# Nanobody mutations against COX assembly mitochondrial protein

The target was COX assembly mitochondrial protein from fabids, possibly a single domain of it.

Target sequence: MTLNGAVTRDGCGRLHQALSDCHRRIPAGPGRESTCRHLNQALAQCLVSQACPEEFEAVRTLCASGGTALKRSQCQQAQVSLAVCLSSHQEQQ

Starting nanobody, numbered sequentially along the chain: QVQLQESGGGLVQAGGSLRLSCAASGSPLSPNLVGWYRQAPGKQRELVAAISSSGSTDYANSVKGRFTISRDNAANTVYLQMNSLKPEDTAVYYCNVEFRFRGVLLGQYWGQGTQVTVSS

Folding the sequences together gives this model.
Amino acid sequence: MTLNGAVTRDGCGRLHQALSDCHRRIPAGPGRESTCRHLNQALAQCLVSQACPEEFEAVRTLCASGGTALKRSQCQQAQVSLAVCLSSHQEQQ
Amino acid sequence: QVQLQESGGGLVQAGGSLRLSCAASGSPLSPNLVGWYRQAPGKQRELVAAISSSGSTDYANSVKGRFTISRDNAANTVYLQMNSLKPEDTAVYYCNVEFRFRGVLLGQYWGQGTQVTVSS
Repeated sequence: MTLNGAVTRDGCGRLHQALSDCHRRIPAGPGRESTCRHLNQALAQCLVSQACPEEFEAVRTLCASGGTALKRSQCQQAQVSLAVCLSSHQEQQ
Repeated sequence: QVQLQESGGGLVQAGGSLRLSCAASGSPLSPNLVGWYRQAPGKQRELVAAISSSGSTDYANSVKGRFTISRDNAANTVYLQMNSLKPEDTAVYYCNVEFRFRGVLLGQYWGQGTQVTVSS
């Protein structure tokens, strides 16, 4: 028997559950965000790299260190490209 | 880094008005959500009003009809018009911006706060 749509191949699913579990344990407010921040960051990176892998990789490599004015400009352009890509993918889920 | 500058706070008599401003810089994208929060001494920070990138607004019940949130895309600034002010509105007011992707928080930034004091 095949349950189409019941099985996810999303590598982010474990992170999504871990974040949900963290939120369940911690009352809403600043304490929750601080305690669950690493899980949120991991899930965010997972979803971003899944939706916009090339743009995410460009930001990761071009923004990894400080440097020349050219490197800062390339980092900024990569960040803009990623933001545009994410905006175009918001609605596809 | 995203920088937020609040302004427009001060001392005002009950029944008076103030307009708070939140100017954002340092990000290539507009935030998905901008909110005004307030915190009175000894109380938790509470949401007052929020405006989305599409212009949809939401208000705390305690301020509906008296406060109006708006945005000026040309100035990259969000405003909170506060009318019919009450002593209970006395607080530090904070601007907050959120960036989200598919419901997951990518980043959240706060201003330093501006004091609003309403005398009776």

All structures and binding outcomes here were predicted by modelling, and none was measured.

## Trial 1: G26→W + L29→T + Q108→S

G26→W + L29→T + Q108→S left the modelled interaction about the same, so the starting design remained the parent sequence, the best so far. In the binder's CDR1 loop, T29 packed against target A83 as leucine had, while the new W26 only grazed target Q76. In CDR3, S108 gave up a marginal contact with target E33.

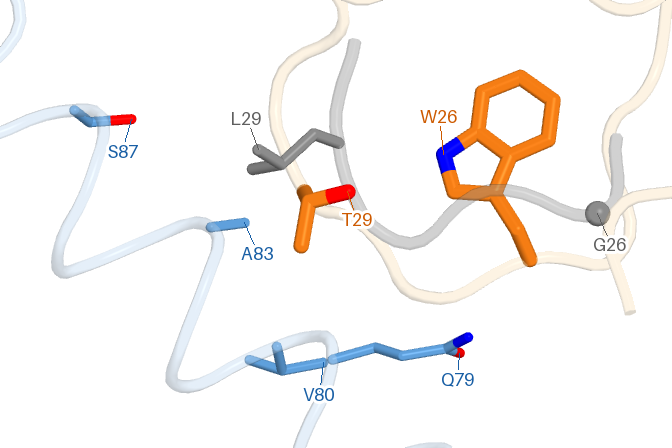
L29→T and G26→W are shown with old side chains in gray, new ones in orange, and target Q79, V80, A83 and S87 in blue. Throughout, dashed lines are the polar contacts of just the one model drawn; some don't hold up in repeat predictions, and the text doesn't count them.

## Trial 2: P28→S + L29→W + L105→V

With P28→S + L29→W + L105→V, the modelled interaction became much weaker. Binder P28 and L29 had rested on target V80 and A83, and the backbone of L105 had hydrogen-bonded to target N40. The mutant could not be placed reliably. Losing proline's rigidity or crowding tryptophan against the helix may have disturbed CDR1.

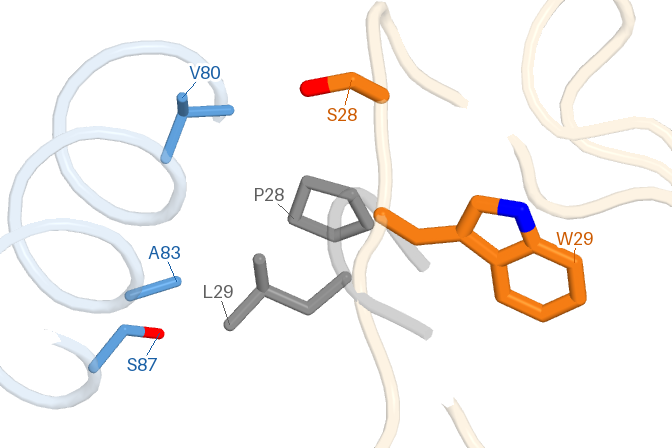
P28→S and L29→W are shown beside target V80, A83 and S87.

## Trial 3: N32→D + D58→N + Q108→E

The modelled interaction held steady after N32→D + D58→N + Q108→E, and the mutations were not kept. Binder position 32 still brushed target Q90, position 58 in CDR2 still had no stable partner, and position 108 lost its faint contact with target E33. These charge changes were probably too peripheral to matter.

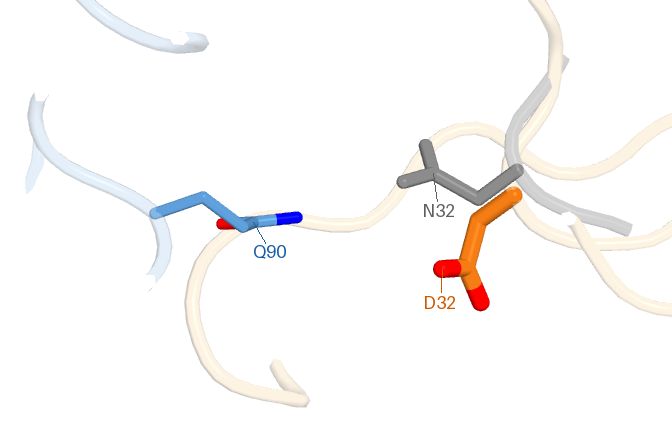
N32→D is shown with target Q90.

## Trial 4: R100→S + R102→S + V104→P

R100→S + R102→S + V104→P greatly weakened the modelled interaction and left no trustworthy pose. In the parent sequence, the backbones of R100 and R102 hydrogen-bonded to target Q90, and R102 also bonded to the backbone of target H89. Binder V104 lay on a hydrophobic patch of target L43, A44 and L47. Serine lacks arginine's reach, and proline may have bent CDR3 out of register.

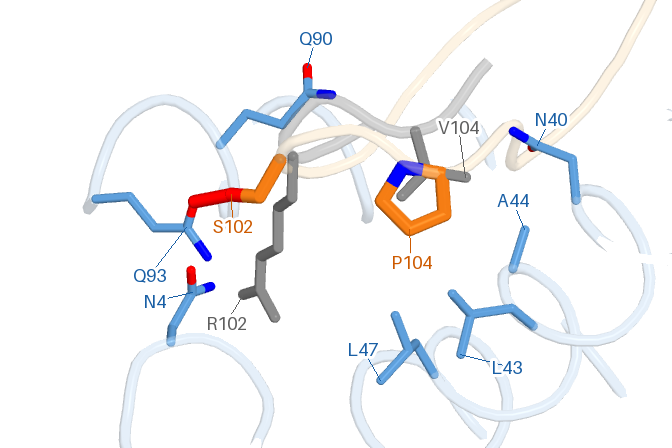
R102→S and V104→P appear with target residues including L43, A44, L47 and Q90.

## Trial 5: R100→N + R102→H + L106→M

A much weaker modelled interaction followed R100→N + R102→H + L106→M. The binder's arginines had engaged the target around H89 and Q90, where a helix gives way to the tail, and L106 had packed against target A44. With no reliable structure for the mutant, the loss could not be traced to either site.

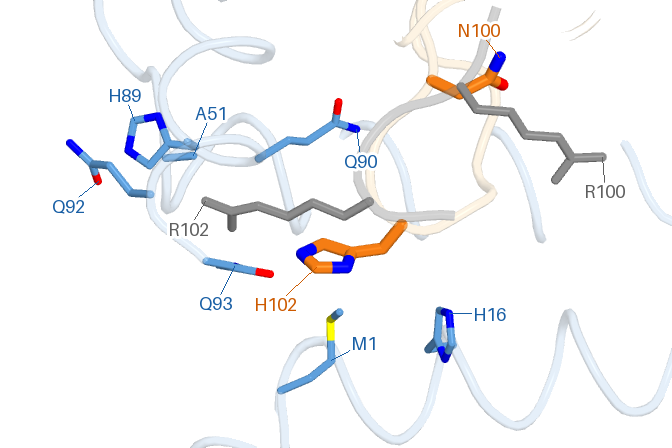
R102→H and R100→N appear with target residues including H89, Q90, Q92 and Q93.

## Trial 6: G26→W + S52→T + Q108→S

G26→W + S52→T + Q108→S made the modelled interaction stronger, and all three entered the parent sequence. Where glycine had made no lasting contact, W26 packed against target Q76 and Q79, plausibly because a broad indole ring can lie along glutamine side chains. Neither T52 in CDR2 nor S108 had a steady partner. W26 had only grazed the target in trial 1, so its fit seemed to depend on the accompanying mutations.

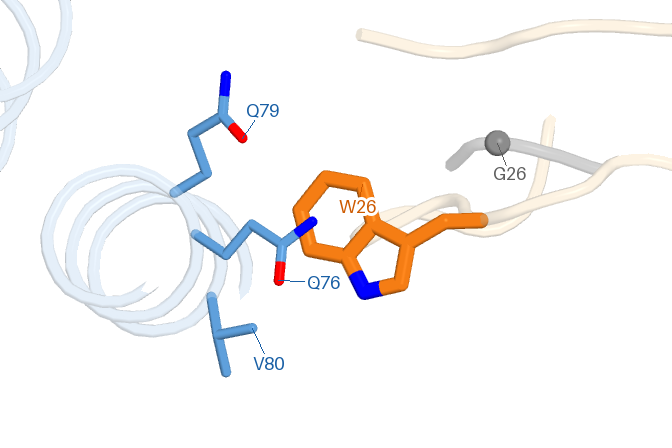
G26→W is shown beside target Q76, Q79 and V80.

## Trial 7: W26→G + P28→I + D58→N

After W26→G + P28→I + D58→N, the modelled interaction was far weaker, with no dependable pose. The binder lost both the indole that had covered target Q76 and Q79 and the proline that had rested on target Q79 and V80. That probably mattered more than the change at binder position 58, which had lacked a stable contact.

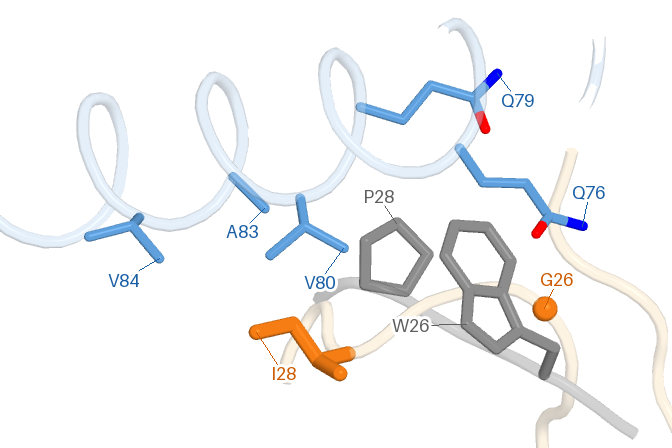
P28→I and W26→G are shown with target Q76, Q79, V80, A83 and V84.

## Trial 8: L29→M + N32→Q

The modelled interaction grew stronger with L29→M + N32→Q, and both were carried forward. Binder M29 packed on target A83 as leucine had, while Q32 lost asparagine's light touch on target Q90. Flexible methionine may have settled more comfortably on the helix, but the contacts did not explain the gain.

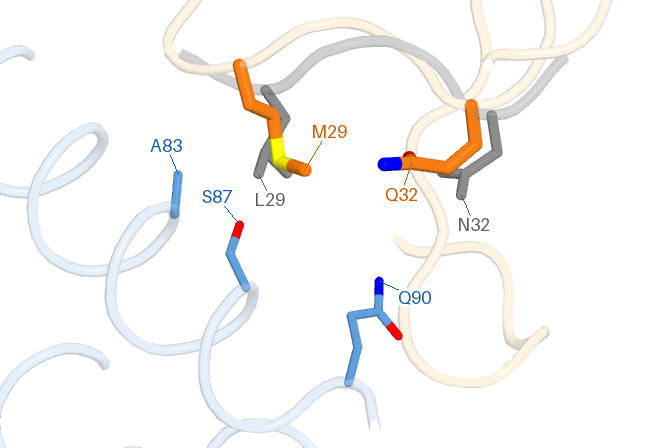
L29→M and N32→Q appear with target A83, S87 and Q90.

## Trial 9: W26→G + M29→L + S30→I

W26→G + M29→L + S30→I weakened the modelled interaction. Binder position 29 stayed on target A83, and position 30 had no steady contact before or after. The clearest difference was the loss of W26 packing on target Q76 and Q79, making it the likeliest cause, though not an isolated one.

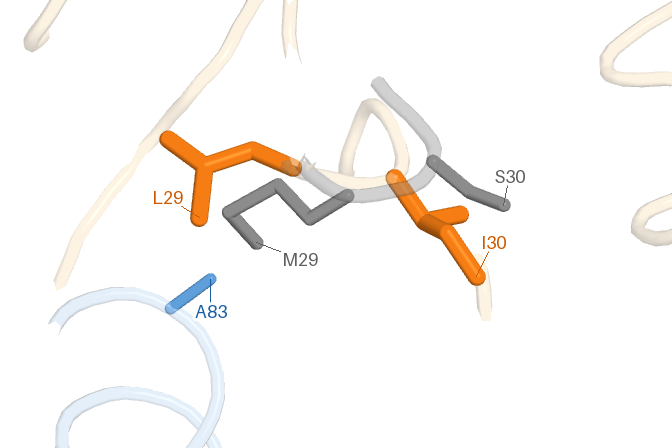
M29→L and S30→I are shown with target A83.

## Trial 10: W26→G + R102→G + V104→I

Combining W26→G + R102→G + V104→I gave a far weaker modelled interaction and no credible placement. The glycines removed the side chains that had met target Q76 and Q79 at one end of the site and H89 and Q92 at the other. This could have masked any effect of the larger I104 at target L43, A44 and L47.

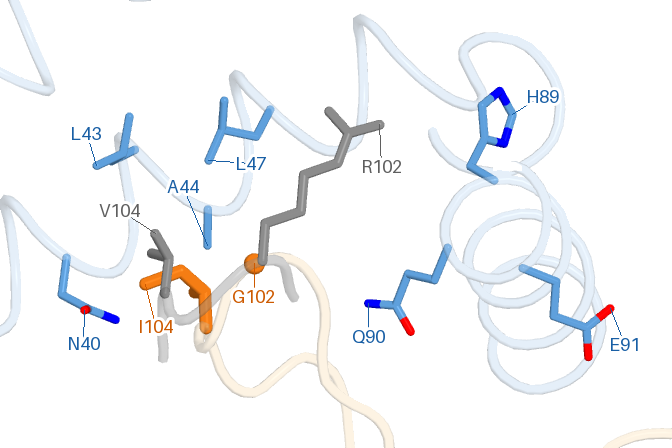
V104→I and R102→G appear with target residues including L43, A44, L47, H89 and Q90.

## Trial 11: F101→Y + R102→S

The modelled interaction became weaker with F101→Y + R102→S. Binder Y101 kept phenylalanine's packing on target L47, A51, L86 and Q90 but lost H89. S102 merely brushed target Q90, without arginine's hydrogen bonds or its packing on target Q92, and the backbone bond from binder R100 to Q90 also disappeared. The ring thus stayed in its largely nonpolar site while the neighbouring polar contacts came apart.

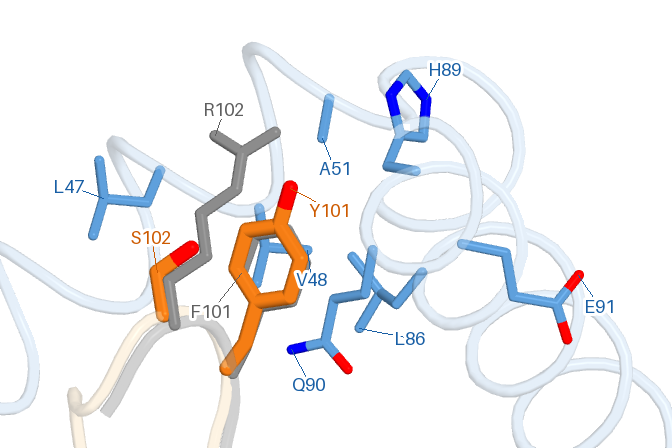
F101→Y and R102→S appear with target residues including L47, A51, L86, H89 and Q90.

## Trial 12: P28→A + R102→G

P28→A + R102→G left the modelled interaction much weaker. Binder A28 only skimmed target V80, A83, V84 and S87, where proline had packed on Q79 and V80. G102 lost arginine's hydrogen bonds and just grazed target L47 and Q90. New packing between binder M29 and target L86 apparently could not offset looser contact in both loops.

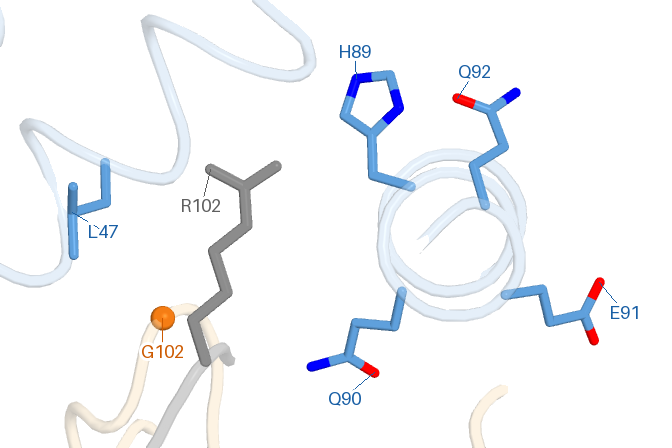
R102→G is shown with target L47, H89, Q90, E91 and Q92.

## Trial 13: W26→T + L105→N

With W26→T + L105→N, the modelled interaction weakened sharply. The small T26 barely reached target Q76 and no longer covered Q79. Binder N105 kept the hydrogen bond to target N40, as a backbone contact can. The visible loss was therefore in CDR1, although leucine may also have helped to shape CDR3.

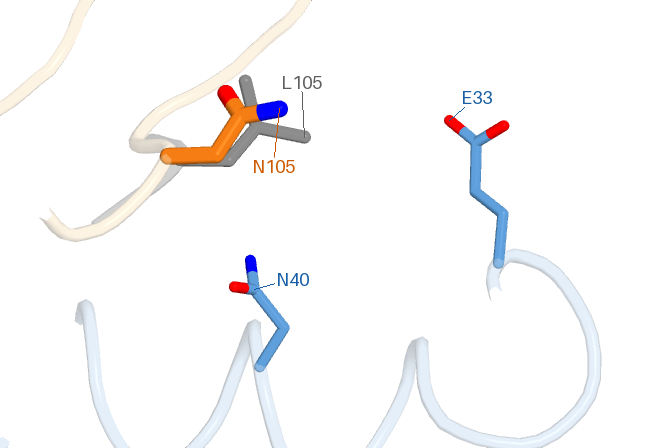
L105→N is shown beside target E33 and N40.

## Trial 14: M29→T + S30→I + L33→F

A stronger modelled interaction came from M29→T + S30→I + L33→F, and this variant became the parent sequence. T29 maintained the packing on target A83, neither I30 nor F33 touched the target steadily, and binder R100 lost its backbone bond to target Q90. These contacts did not account for the gain, which might have come from a change in CDR1's shape.

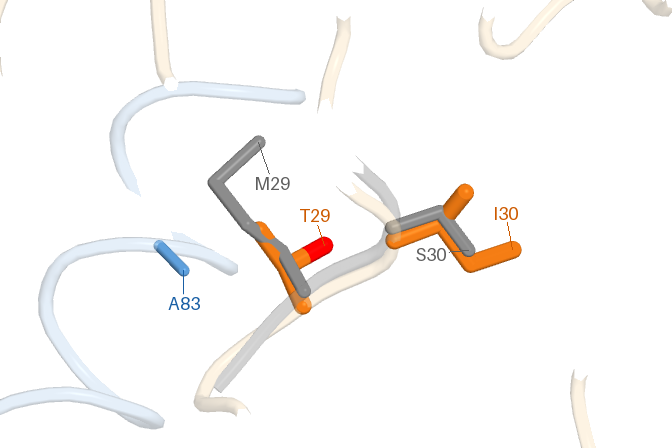
M29→T and S30→I are shown with target A83.

## Trial 15: R100→L + R102→K + L106→F

R100→L + R102→K + L106→F made the modelled interaction far weaker, and the pose was uncertain. Binder R100 had by now only brushed target Q90, while L106 had packed on target A44 and V48. Lysine preserved the charge at position 102 but not arginine's hydrogen-bonding geometry, and phenylalanine may have fitted the helix poorly.

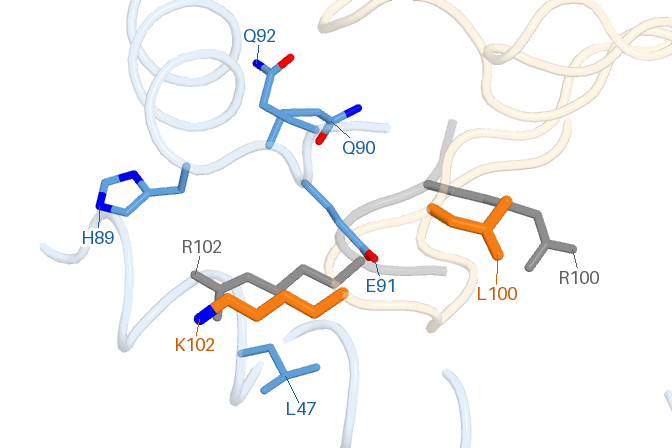
R102→K and R100→L appear with target L47, H89, Q90, E91 and Q92.

## Trial 16: F101→P + L106→V

The modelled interaction was much weaker after F101→P + L106→V, with no convincing complex. Binder F101 had bridged two target helices, meeting L47 and A51 on one and L86 and H89 on the other. Proline probably could not fill that space, and the shorter V106 may have fallen short of target A44 and V48.

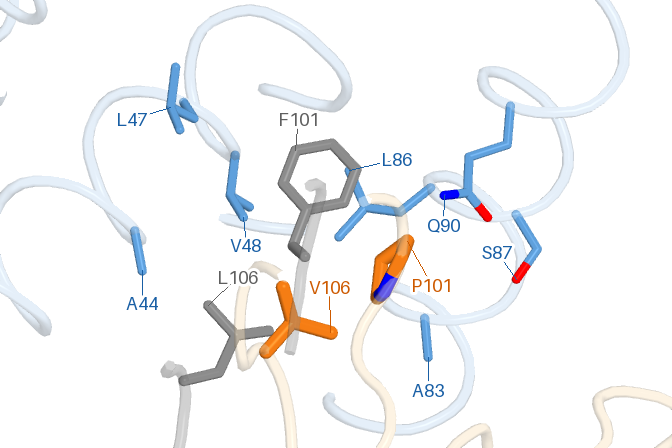
F101→P and L106→V appear with target residues including A44, L47, V48 and L86.

## Trial 17: F101→W + R102→Y + L105→F

Introducing F101→W + R102→Y + L105→F greatly weakened the modelled interaction, and the binder had no reliable position. Tryptophan may have been too large for the space between target L47 and L86, and tyrosine was unlikely to reproduce arginine's bond to target H89. Whether F105 could keep the backbone bond to target N40 remained unknown.

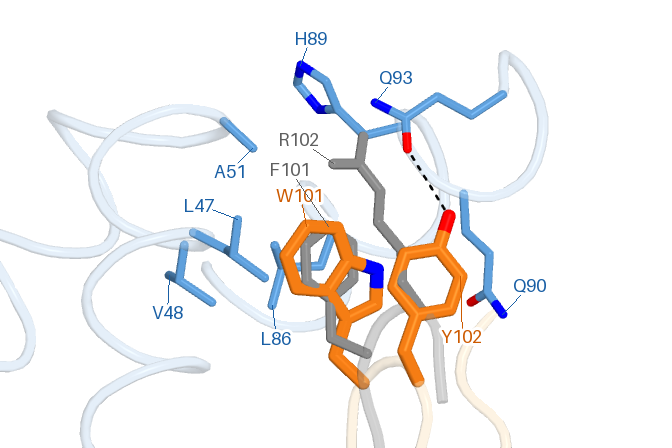
F101→W and R102→Y appear with target residues including L47, A51, L86, H89 and Q90.

## Trial 18: R100→P + F101→Y

R100→P + F101→Y produced a far weaker modelled interaction without a dependable pose. Binder Y101 had still fitted between target L47 and L86 in trial 11, which cast suspicion on the proline. Although R100 had barely met target Q90, constraining its backbone may have displaced the adjoining CDR3 residues.

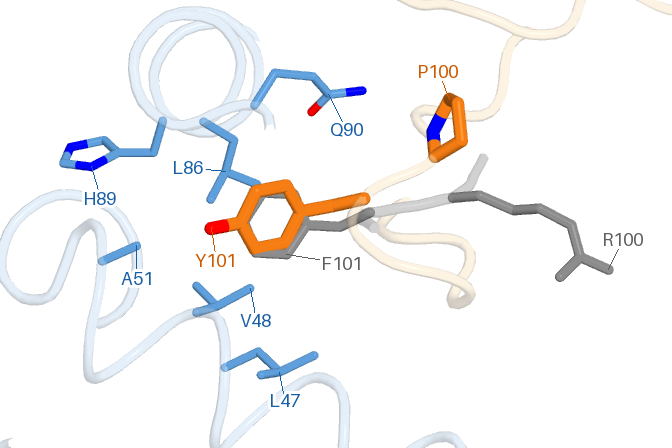
F101→Y and R100→P appear with target residues including L47, A51, L86 and Q90.

## Final design: G26→W + L29→T + S30→I + N32→Q + L33→F + S52→T + Q108→S

The best design was the one from trial 14, which built on trials 6 and 8. Its modelled interaction was far stronger than the starting nanobody's, and its interface was predicted with confidence.

Final sequence: QVQLQESGGGLVQAGGSLRLSCAASWSPTIPQFVGWYRQAPGKQRELVAAITSSGSTDYANSVKGRFTISRDNAANTVYLQMNSLKPEDTAVYYCNVEFRFRGVLLGSYWGQGTQVTVSS

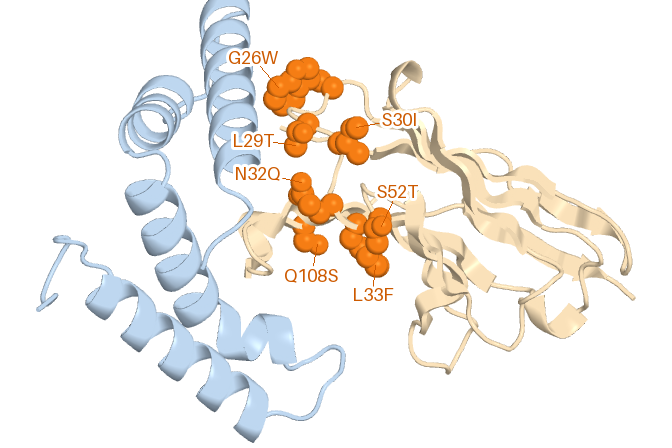
The whole final complex is shown with the target in pale blue, the binder in pale orange, and side chains that differ from the start as orange spheres.

## What the predictions favoured for this target

The predictions favoured a CDR3 that laid nonpolar side chains on the target's helices: F101 between target L47, A51 and L86, V104 on L43, A44 and L47, and L106 on A44 and V48. Hydrogen bonds flanked this core, from binder R102 to target H89 and Q90 and from the backbone of binder L105 to target N40.

In CDR1, they favoured a large aromatic at position 26 against target Q76 and Q79, and proline at position 28 against target Q79 and V80. Binder position 29 was more permissive, since leucine, methionine and threonine all packed on target A83.

The changes to avoid were shrinking W26, replacing P28 or R102, substituting F101 even with another aromatic, and putting proline into the contacting stretch of CDR3. Each consistently accompanied weaker predicted binding, though always alongside other mutations, so the individual contributions remained inferences.